Scientist: How does an antibody hold a site that mixes greasy side chains with acids, histidines and exposed backbone? That is the problem posed by the UPF0208 membrane protein YfbV from Rheinheimera.

The target sequence is: MRTDVGHTLQLGVVYSQTWPRLQELNLMFPENRVIRLTLLLKMWMPPLAVLSVCVQLQYFGSSYLWSALACGLFMLALPLQGYFWLGVRSQSQLPPAVSHWYQDIRAQMQQAGVQVPQAATGKPCYADLANVLQSALRQLDKAFFHHWF

The starting antibody Fv is: VH: DVQLQESGPSLVKPSQTLSLTCSVTGDSSSLFRWSWIRKFPGNRLEYMGYVNLFGITYYNPSLKSRISITRDTSKNQYYLDLNSVTTEDTATYYCANMQRDYWGQGTLVTVSA VL: DIVLTQSPATLSVTPGNSVSLSCRASQSVKNYLHWYQQKSHESPRLLIKYGSIRESGIPSRFRGRGRGTRFRLSINSVETEDFGMYFCQQYYSRNLTFGGGTKLEIK

This is the structural model for those sequences.
Amino acid sequence: MRTDVGHTLQLGVVYSQTWPRLQELNLMFPENRVIRLTLLLKMWMPPLAVLSVCVQLQYFGSSYLWSALACGLFMLALPLQGYFWLGVRSQSQLPPAVSHWYQDIRAQMQQAGVQVPQAATGKPCYADLANVLQSALRQLDKAFFHHWF
Amino acid sequence: DVQLQESGPSLVKPSQTLSLTCSVTGDSSSLFRWSWIRKFPGNRLEYMGYVNLFGITYYNPSLKSRISITRDTSKNQYYLDLNSVTTEDTATYYCANMQRDYWGQGTLVTVSA
Amino acid sequence: DIVLTQSPATLSVTPGNSVSLSCRASQSVKNYLHWYQQKSHESPRLLIKYGSIRESGIPSRFRGRGRGTRFRLSINSVETEDFGMYFCQQYYSRNLTFGGGTKLEIK
């Protein structure tokens, strides 16, 4: 199911802020690689887009205005593509093995007596996993993650 | 409802490679990590290492130069290779998922000339 | 490596009496300690996880206590099926280690 583009981008921004920055997760999930790339694009593409438009107009004149703007808009769209992918990813259902792992982590957090994020309604998604992992990292230590990874 | 069974040779000569197979039957969808543990004749247990669902491995530093743990997810089998064995590697070898407390029955491997 | 020292090495007890097994770690493992039981010719069986939480299906006569470097497993009113080896195992470090074991035998 697809929501409008604006909502999906907002979900991607929230998801990028929720996903834990653990090296162990980089081997199992692409999220940190995509988040890092998206942040780099967000930082550098706006100034590069402006520079590109200015250089093209200076070198080729105002008759190339539409071509220069199209190039600049493409450059500005790159970080949005990253956040869109993250938004769609965050609402995707977990594969069965990962879903069982998510439930095990929640059960172990409950047994340890720490605060557990609200259970997902229906089948869990990657956003639910990110919330549980972030909460576990805050309340427990890396030894817990080494045991469950 | 999940069963793990170790298989392989019961006798291995020194300097050869010990190869064991762990076959997993039943509903293993909740199992994320497969470990190898061995028990020496003096009732001392040693954790050897694991492989997880994504193929990520960890090896005990004392064994790291000699050990390899691999998997074949299509056959639902997990393999232990221990190189250059000595008589001190004589032990009962277990495969296990320690998170859900599933253990195989163990297989005794004797290393002798 | 984290060394786990179990005492006593052997504990003889008459069924019906209570016993306490000790496990000492060379450094703090917080609560990340398991207790296993292994009977003759069987695979290990998890009794206590996270220092004090009984695994499902484990009788209430088994009780784990401790945190940091000192852990105890208590068995109230030992039954005949409880005899065998008991191991502590830490999972605080990635290099999991086991204690040397305590043999619980009939007096």

Colleague: It needs close nonpolar contact while giving buried polar groups a partner. Every structure and outcome here is computed rather than measured. Numbering runs sequentially along each chain, and each step is compared with the parent sequence, the best design so far.

Scientist: What does light-chain Y to K at position 32 do?

Colleague: It is expected to reduce affinity, so the parent sequence stays. The tyrosine hydrogen-bonds to target D141 and lies against A143. Lysine might seem a natural partner for that acid, but the variant has no reliably predicted pose to inspect.

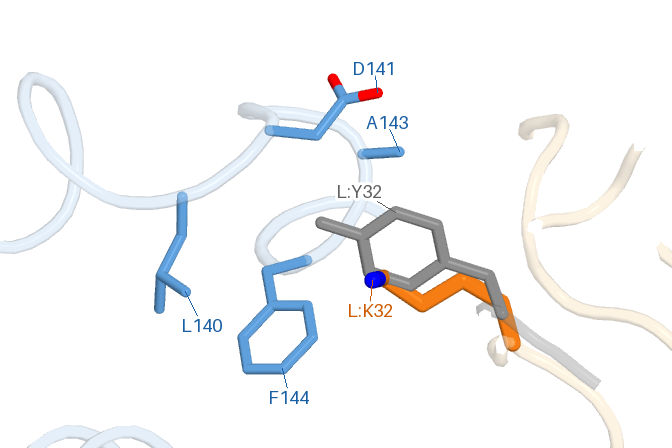
Light-chain Y to K at position 32 near target D141, A143 and F144, with the old side chain gray, the new one orange and target residues blue. In every panel, a dashed line is a polar contact in that particular model; the discussion ignores those that don't recur across predictions.

Scientist: And heavy-chain L to Y at position 31?

Colleague: That is superior by the score and enters the parent sequence. Leucine makes no consistent contact, whereas tyrosine grazes target H100. Heavy-chain F54 also gains contact with target F29, and heavy-chain R100 with target D104, so the benefit may come partly from the neighbours settling in.

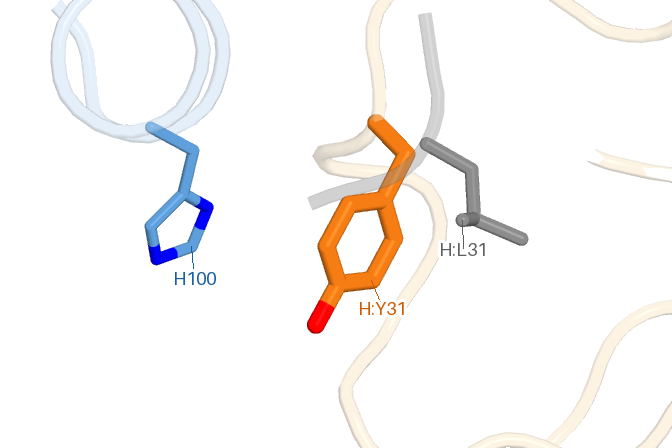
Heavy-chain L to Y at position 31, with target H100.

Scientist: Next door, what about heavy-chain S to E at position 30?

Colleague: Predicted affinity is about unchanged, and serine stays. It only brushes target P96, A97 and H100. Glutamate rests against A97, which offers nothing to its charge.

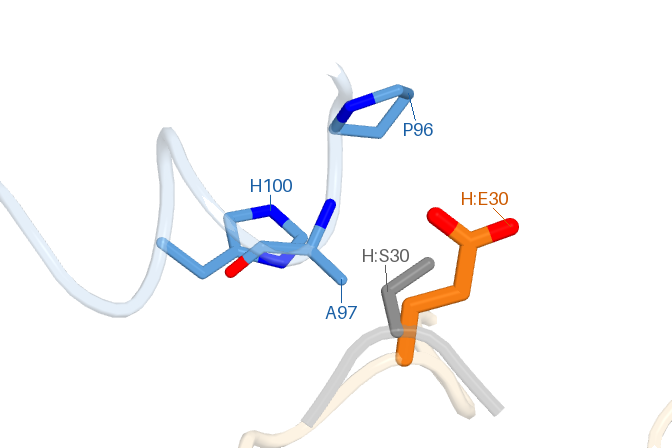
Heavy-chain S to E at position 30, with target P96, A97 and H100.

Scientist: How does light-chain Y to T at position 91 fare?

Colleague: It is comparable by the score and is not kept. Both side chains touch target H147, suggesting that a ring is optional here. Light-chain R94 loses its contact with target H146 at no evident cost.

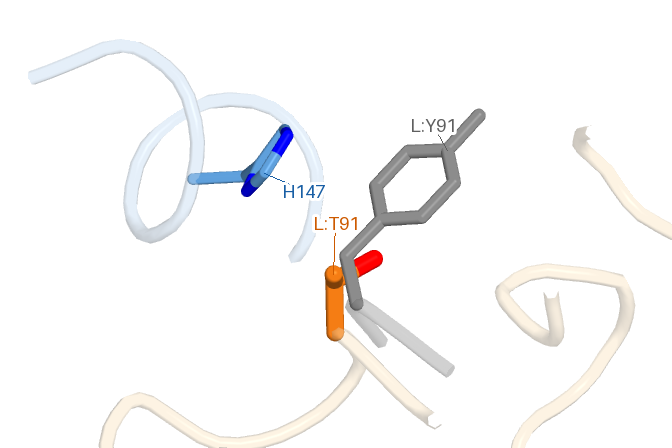
Light-chain Y to T at position 91, with target H147.

Scientist: What about heavy-chain S to I at position 30?

Colleague: No real change in affinity is expected, so serine remains. Isoleucine sits more fully against target A97 and H100, yet like glutamate it adds contact without benefit. This side chain seems to matter little.

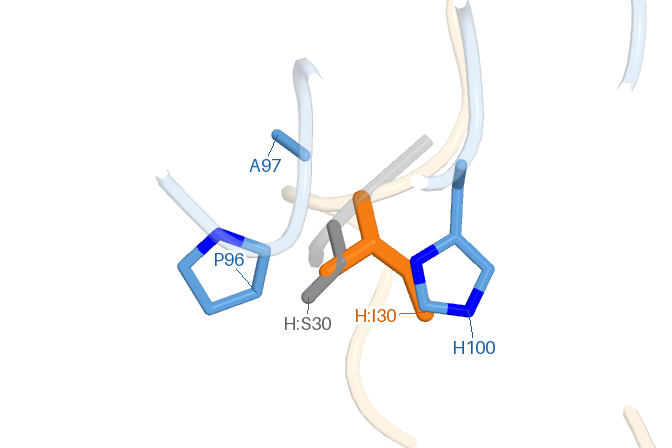
Heavy-chain S to I at position 30, with target P96, A97 and H100.

Scientist: Suppose the edit is heavy-chain Q to N at position 99?

Colleague: The score is about level, and the parent sequence stands. The shorter amide keeps glutamine's hydrogen bond to the target H147 backbone and its contact with W148, and adds a bond to the H147 side chain. Heavy-chain R33 loses its bond to the target F149 backbone, perhaps offsetting that gain.

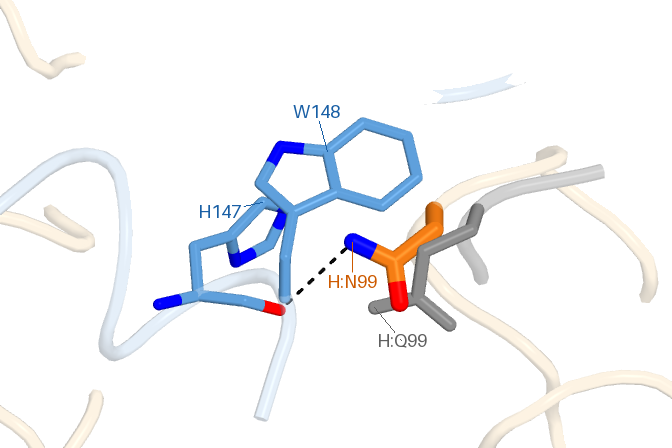
Heavy-chain Q to N at position 99, with target H147 and W148.

Scientist: And light-chain Y to M at position 92?

Colleague: Affinity is expected to stay similar, so tyrosine is retained. Methionine covers target A143 as the ring does, and a new contact between light-chain Y50 and target A112 makes no clear difference.

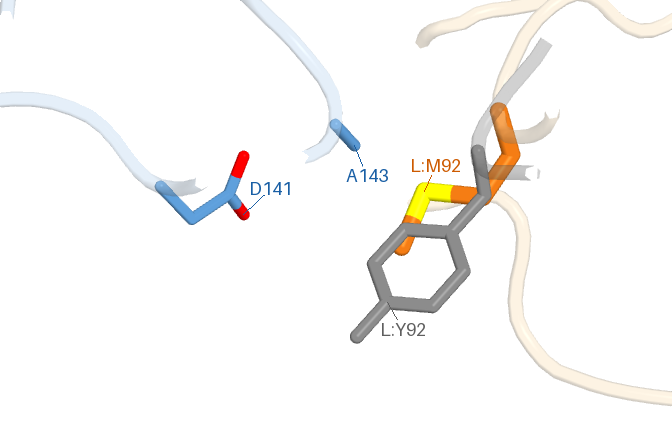
Light-chain Y to M at position 92, with target D141 and A143.

Scientist: What of light-chain Y to F at position 92?

Colleague: It too is equivalent by the score and is left behind. Phenylalanine still meets target A143 without the hydroxyl. Apparently several nonpolar surfaces can cover that small methyl group.

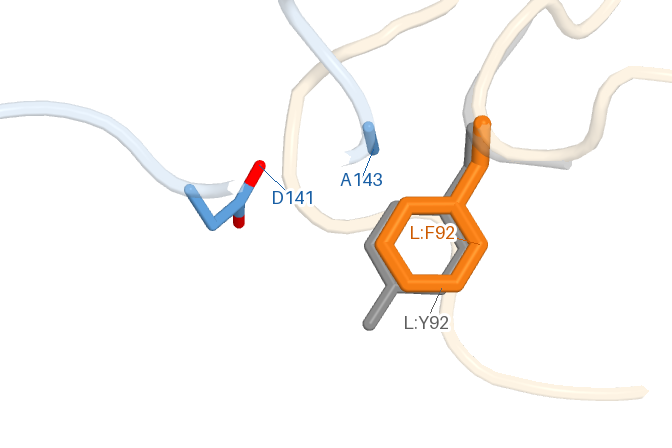
Light-chain Y to F at position 92, with target D141 and A143.

Scientist: Where does light-chain Y to L at position 32 land?

Colleague: About even with the parent sequence, which stays. Tyrosine bonds to target D141 and touches A143 and F144, while leucine keeps only F144. Heavy-chain F32 and R33 also let go of target F149. The D141 hydrogen bond therefore looks dispensable.

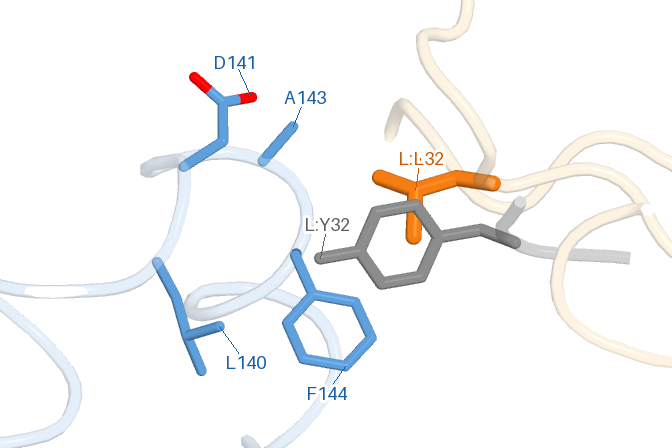
Light-chain Y to L at position 32, with target D141, A143 and F144.

Scientist: How about heavy-chain I to L at position 56?

Colleague: The edit is neutral by the score and is not adopted. Isoleucine touches target L27, and leucine reaches M28 as well. Either isomer seems to suit this greasy spot.

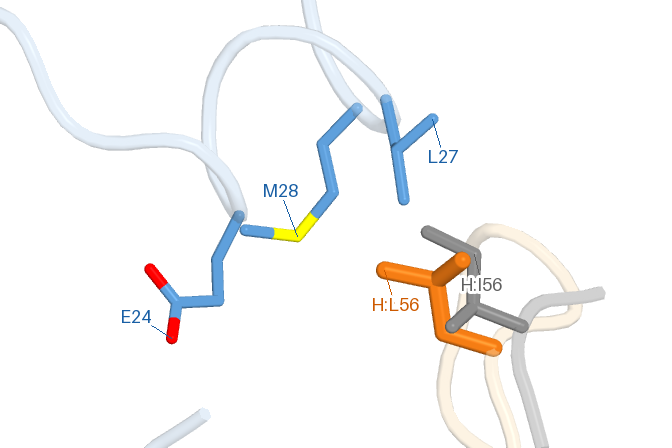
Heavy-chain I to L at position 56, with target L27 and M28.

Scientist: What happens with heavy-chain L to F at position 53?

Colleague: It is expected to enhance affinity and is carried forward. Leucine touches only target A97, whereas the broader ring spans P95, A97 and V98, plausibly burying more nonpolar surface.

Hydrogen bonds shift too. The heavy-chain S30 backbone gains one to target H100, and heavy-chain Y50 gains one to the target F149 backbone. Heavy-chain R33 and Q99 lose theirs to the backbone of target H146 and H147, respectively.

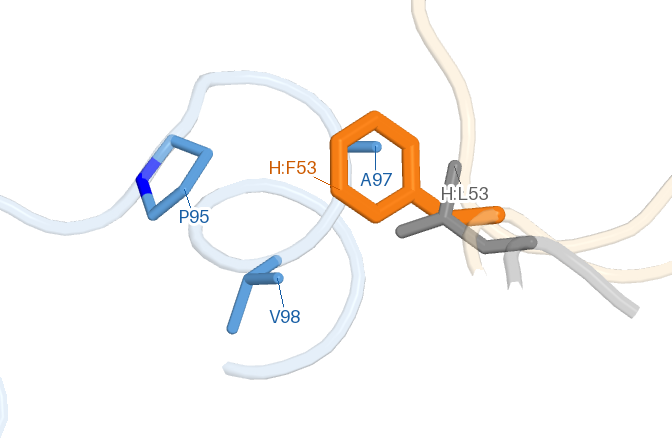
Heavy-chain L to F at position 53, with target P95, A97 and V98.

Scientist: And heavy-chain F to R at position 32?

Colleague: It is far inferior by the score, so phenylalanine stays. The ring nestles against target M28 and W101, and the arginine variant yields no dependable pose. A charge is probably costly to bury among those hydrophobic residues.

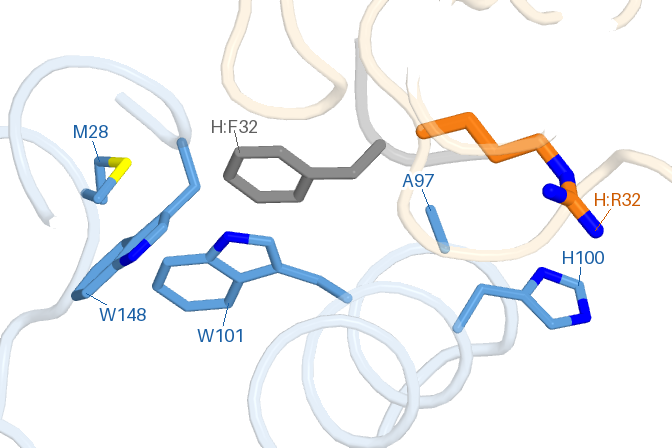
Heavy-chain F to R at position 32, laid onto the parent sequence's pose, with target M28, W101 and W148.

Scientist: On the other chain, what does light-chain Y to R at position 32 give?

Colleague: An expected reduction in affinity, so it is dropped. Arginine gives up the hydrogen bond to target D141 and lies against F144 without forming a salt bridge. Leucine loses that bond harmlessly and lysine also fares worse, so positive charge is the likelier trouble. Light-chain K30 already pairs with D141 in the starting design.

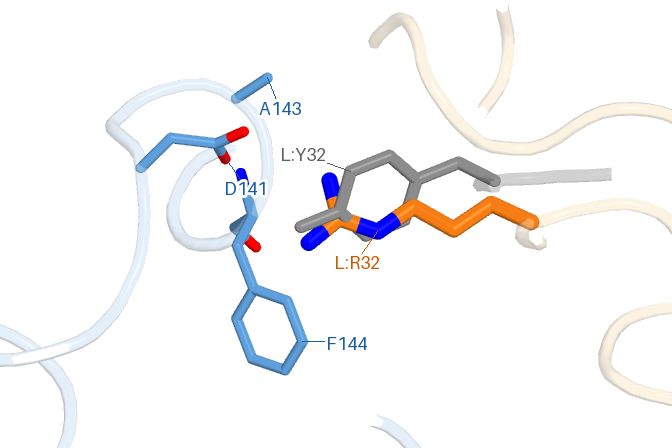
Light-chain Y to R at position 32, with target D141, A143 and F144.

Scientist: What about heavy-chain F to Y at position 54?

Colleague: Tyrosine is superior by the score and joins the parent sequence. Both rings touch target M28, F29 and V98, the hydroxyl shows no new hydrogen bond, and heavy-chain I56 loses contact with target M28. The contacts leave this gain unexplained.

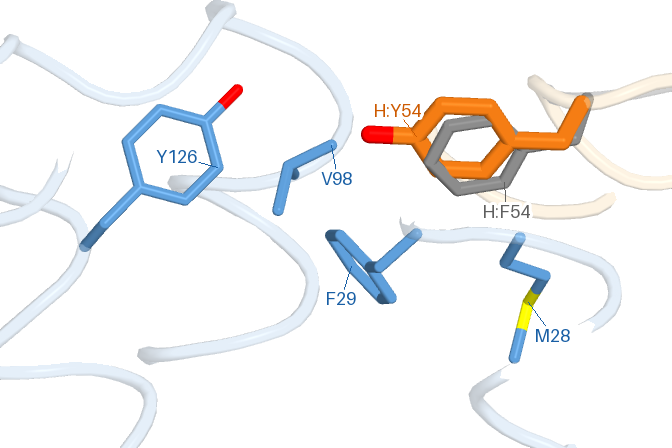
Heavy-chain F to Y at position 54, with target M28, F29, V98 and Y126.

Scientist: And heavy-chain R to T at position 33?

Colleague: This is expected to enhance affinity, and it is kept. Arginine bonds to the backbone of target H147, W148 and F149, while threonine only skims H147 and W148. However, heavy-chain F32 now reaches target W148, and heavy-chain Y50 trades packing against target F149 for H147 and bonds to the H146 backbone. Removing a long, charged side chain may let these rings close in on the target's tail.

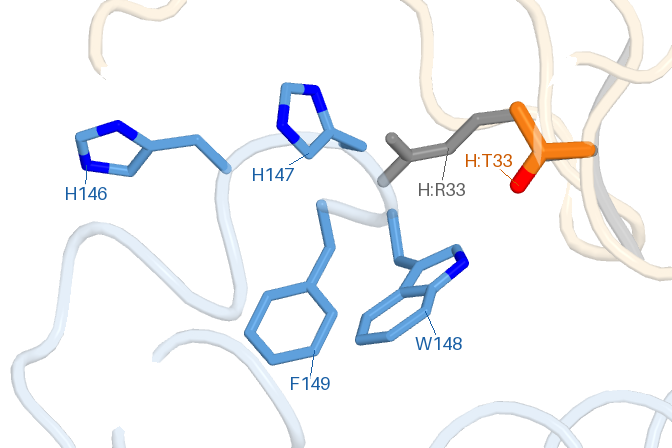
Heavy-chain R to T at position 33, with target H146, H147, W148 and F149.

Scientist: How does heavy-chain R to V at position 100 compare?

Colleague: A large reduction in affinity is expected, so arginine stays. It forms a salt bridge with target D104 and hydrogen-bonds to Q103 and the H100 backbone. Valine's side chain can do none of this, which probably explains why no trustworthy pose emerges.

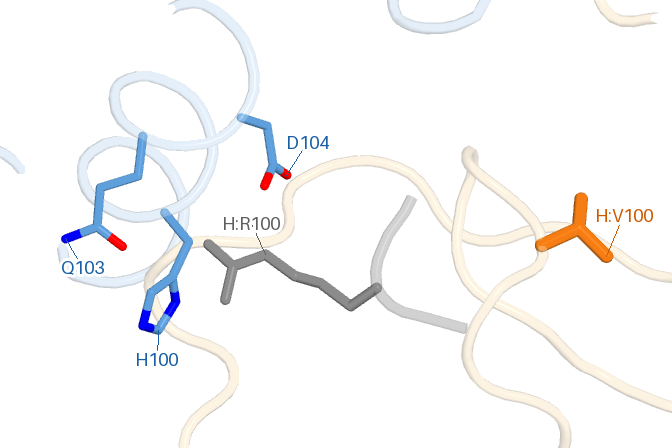
Heavy-chain R to V at position 100, laid onto the parent sequence's pose, with target H100, Q103 and D104.

Scientist: And heavy-chain Y to W at position 31?

Colleague: It is far inferior by the score and is discarded. Tyrosine by now rests against target H100, whereas tryptophan merely brushes A97. The heavy-chain S30 backbone loses its bond to target H100, and heavy-chain Y50 its bond to the target H146 backbone. Some contacts form elsewhere, but the bulkier ring seems to unsettle the loop.

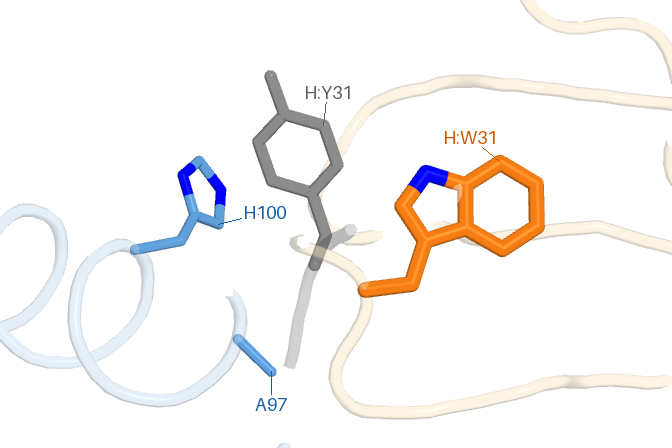
Heavy-chain Y to W at position 31, with target A97 and H100.

Scientist: Which design comes out best overall?

Colleague: The one carrying heavy-chain Y31, T33, F53 and Y54 with the original light chain. It is far superior to the start by the score, and its interface is confidently predicted.

Its sequence is: VH: DVQLQESGPSLVKPSQTLSLTCSVTGDSSSYFTWSWIRKFPGNRLEYMGYVNFYGITYYNPSLKSRISITRDTSKNQYYLDLNSVTTEDTATYYCANMQRDYWGQGTLVTVSA VL: DIVLTQSPATLSVTPGNSVSLSCRASQSVKNYLHWYQQKSHESPRLLIKYGSIRESGIPSRFRGRGRGTRFRLSINSVETEDFGMYFCQQYYSRNLTFGGGTKLEIK

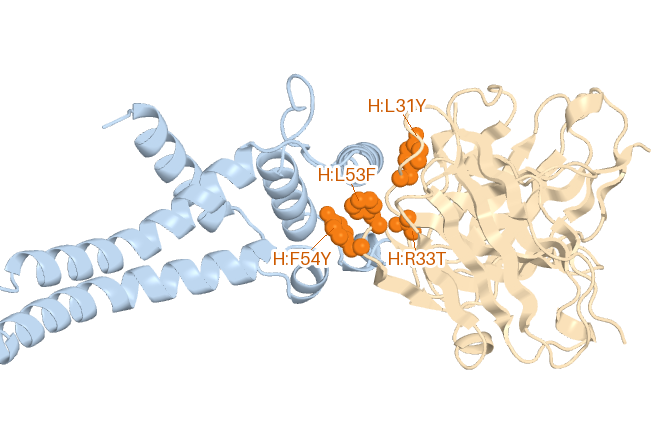
The final complex, with the target pale blue, the binder pale orange and side chains that differ from the start as orange spheres.

Scientist: So what does this target want from a binder?

Colleague: The predictions favor heavy-chain aromatics over its nonpolar surface: F32 against target V98, W101 and W148, F53 across P95, A97 and V98, and Y54 on M28 and F29. They favor tyrosine at heavy-chain 31 beside target H100, and arginine at heavy-chain 100 to pair with target D104. A small residue such as threonine at heavy-chain 33 appears to leave room for heavy-chain Y50 to bond to the backbone of the target's tail.

Heavy-chain positions 30, 56 and 99 and light-chain positions 91 and 92 tolerate the alternatives tried. The predictions argue against positive charge at position 32 of either chain, tryptophan at heavy-chain 31, and giving up the polar network of heavy-chain R100.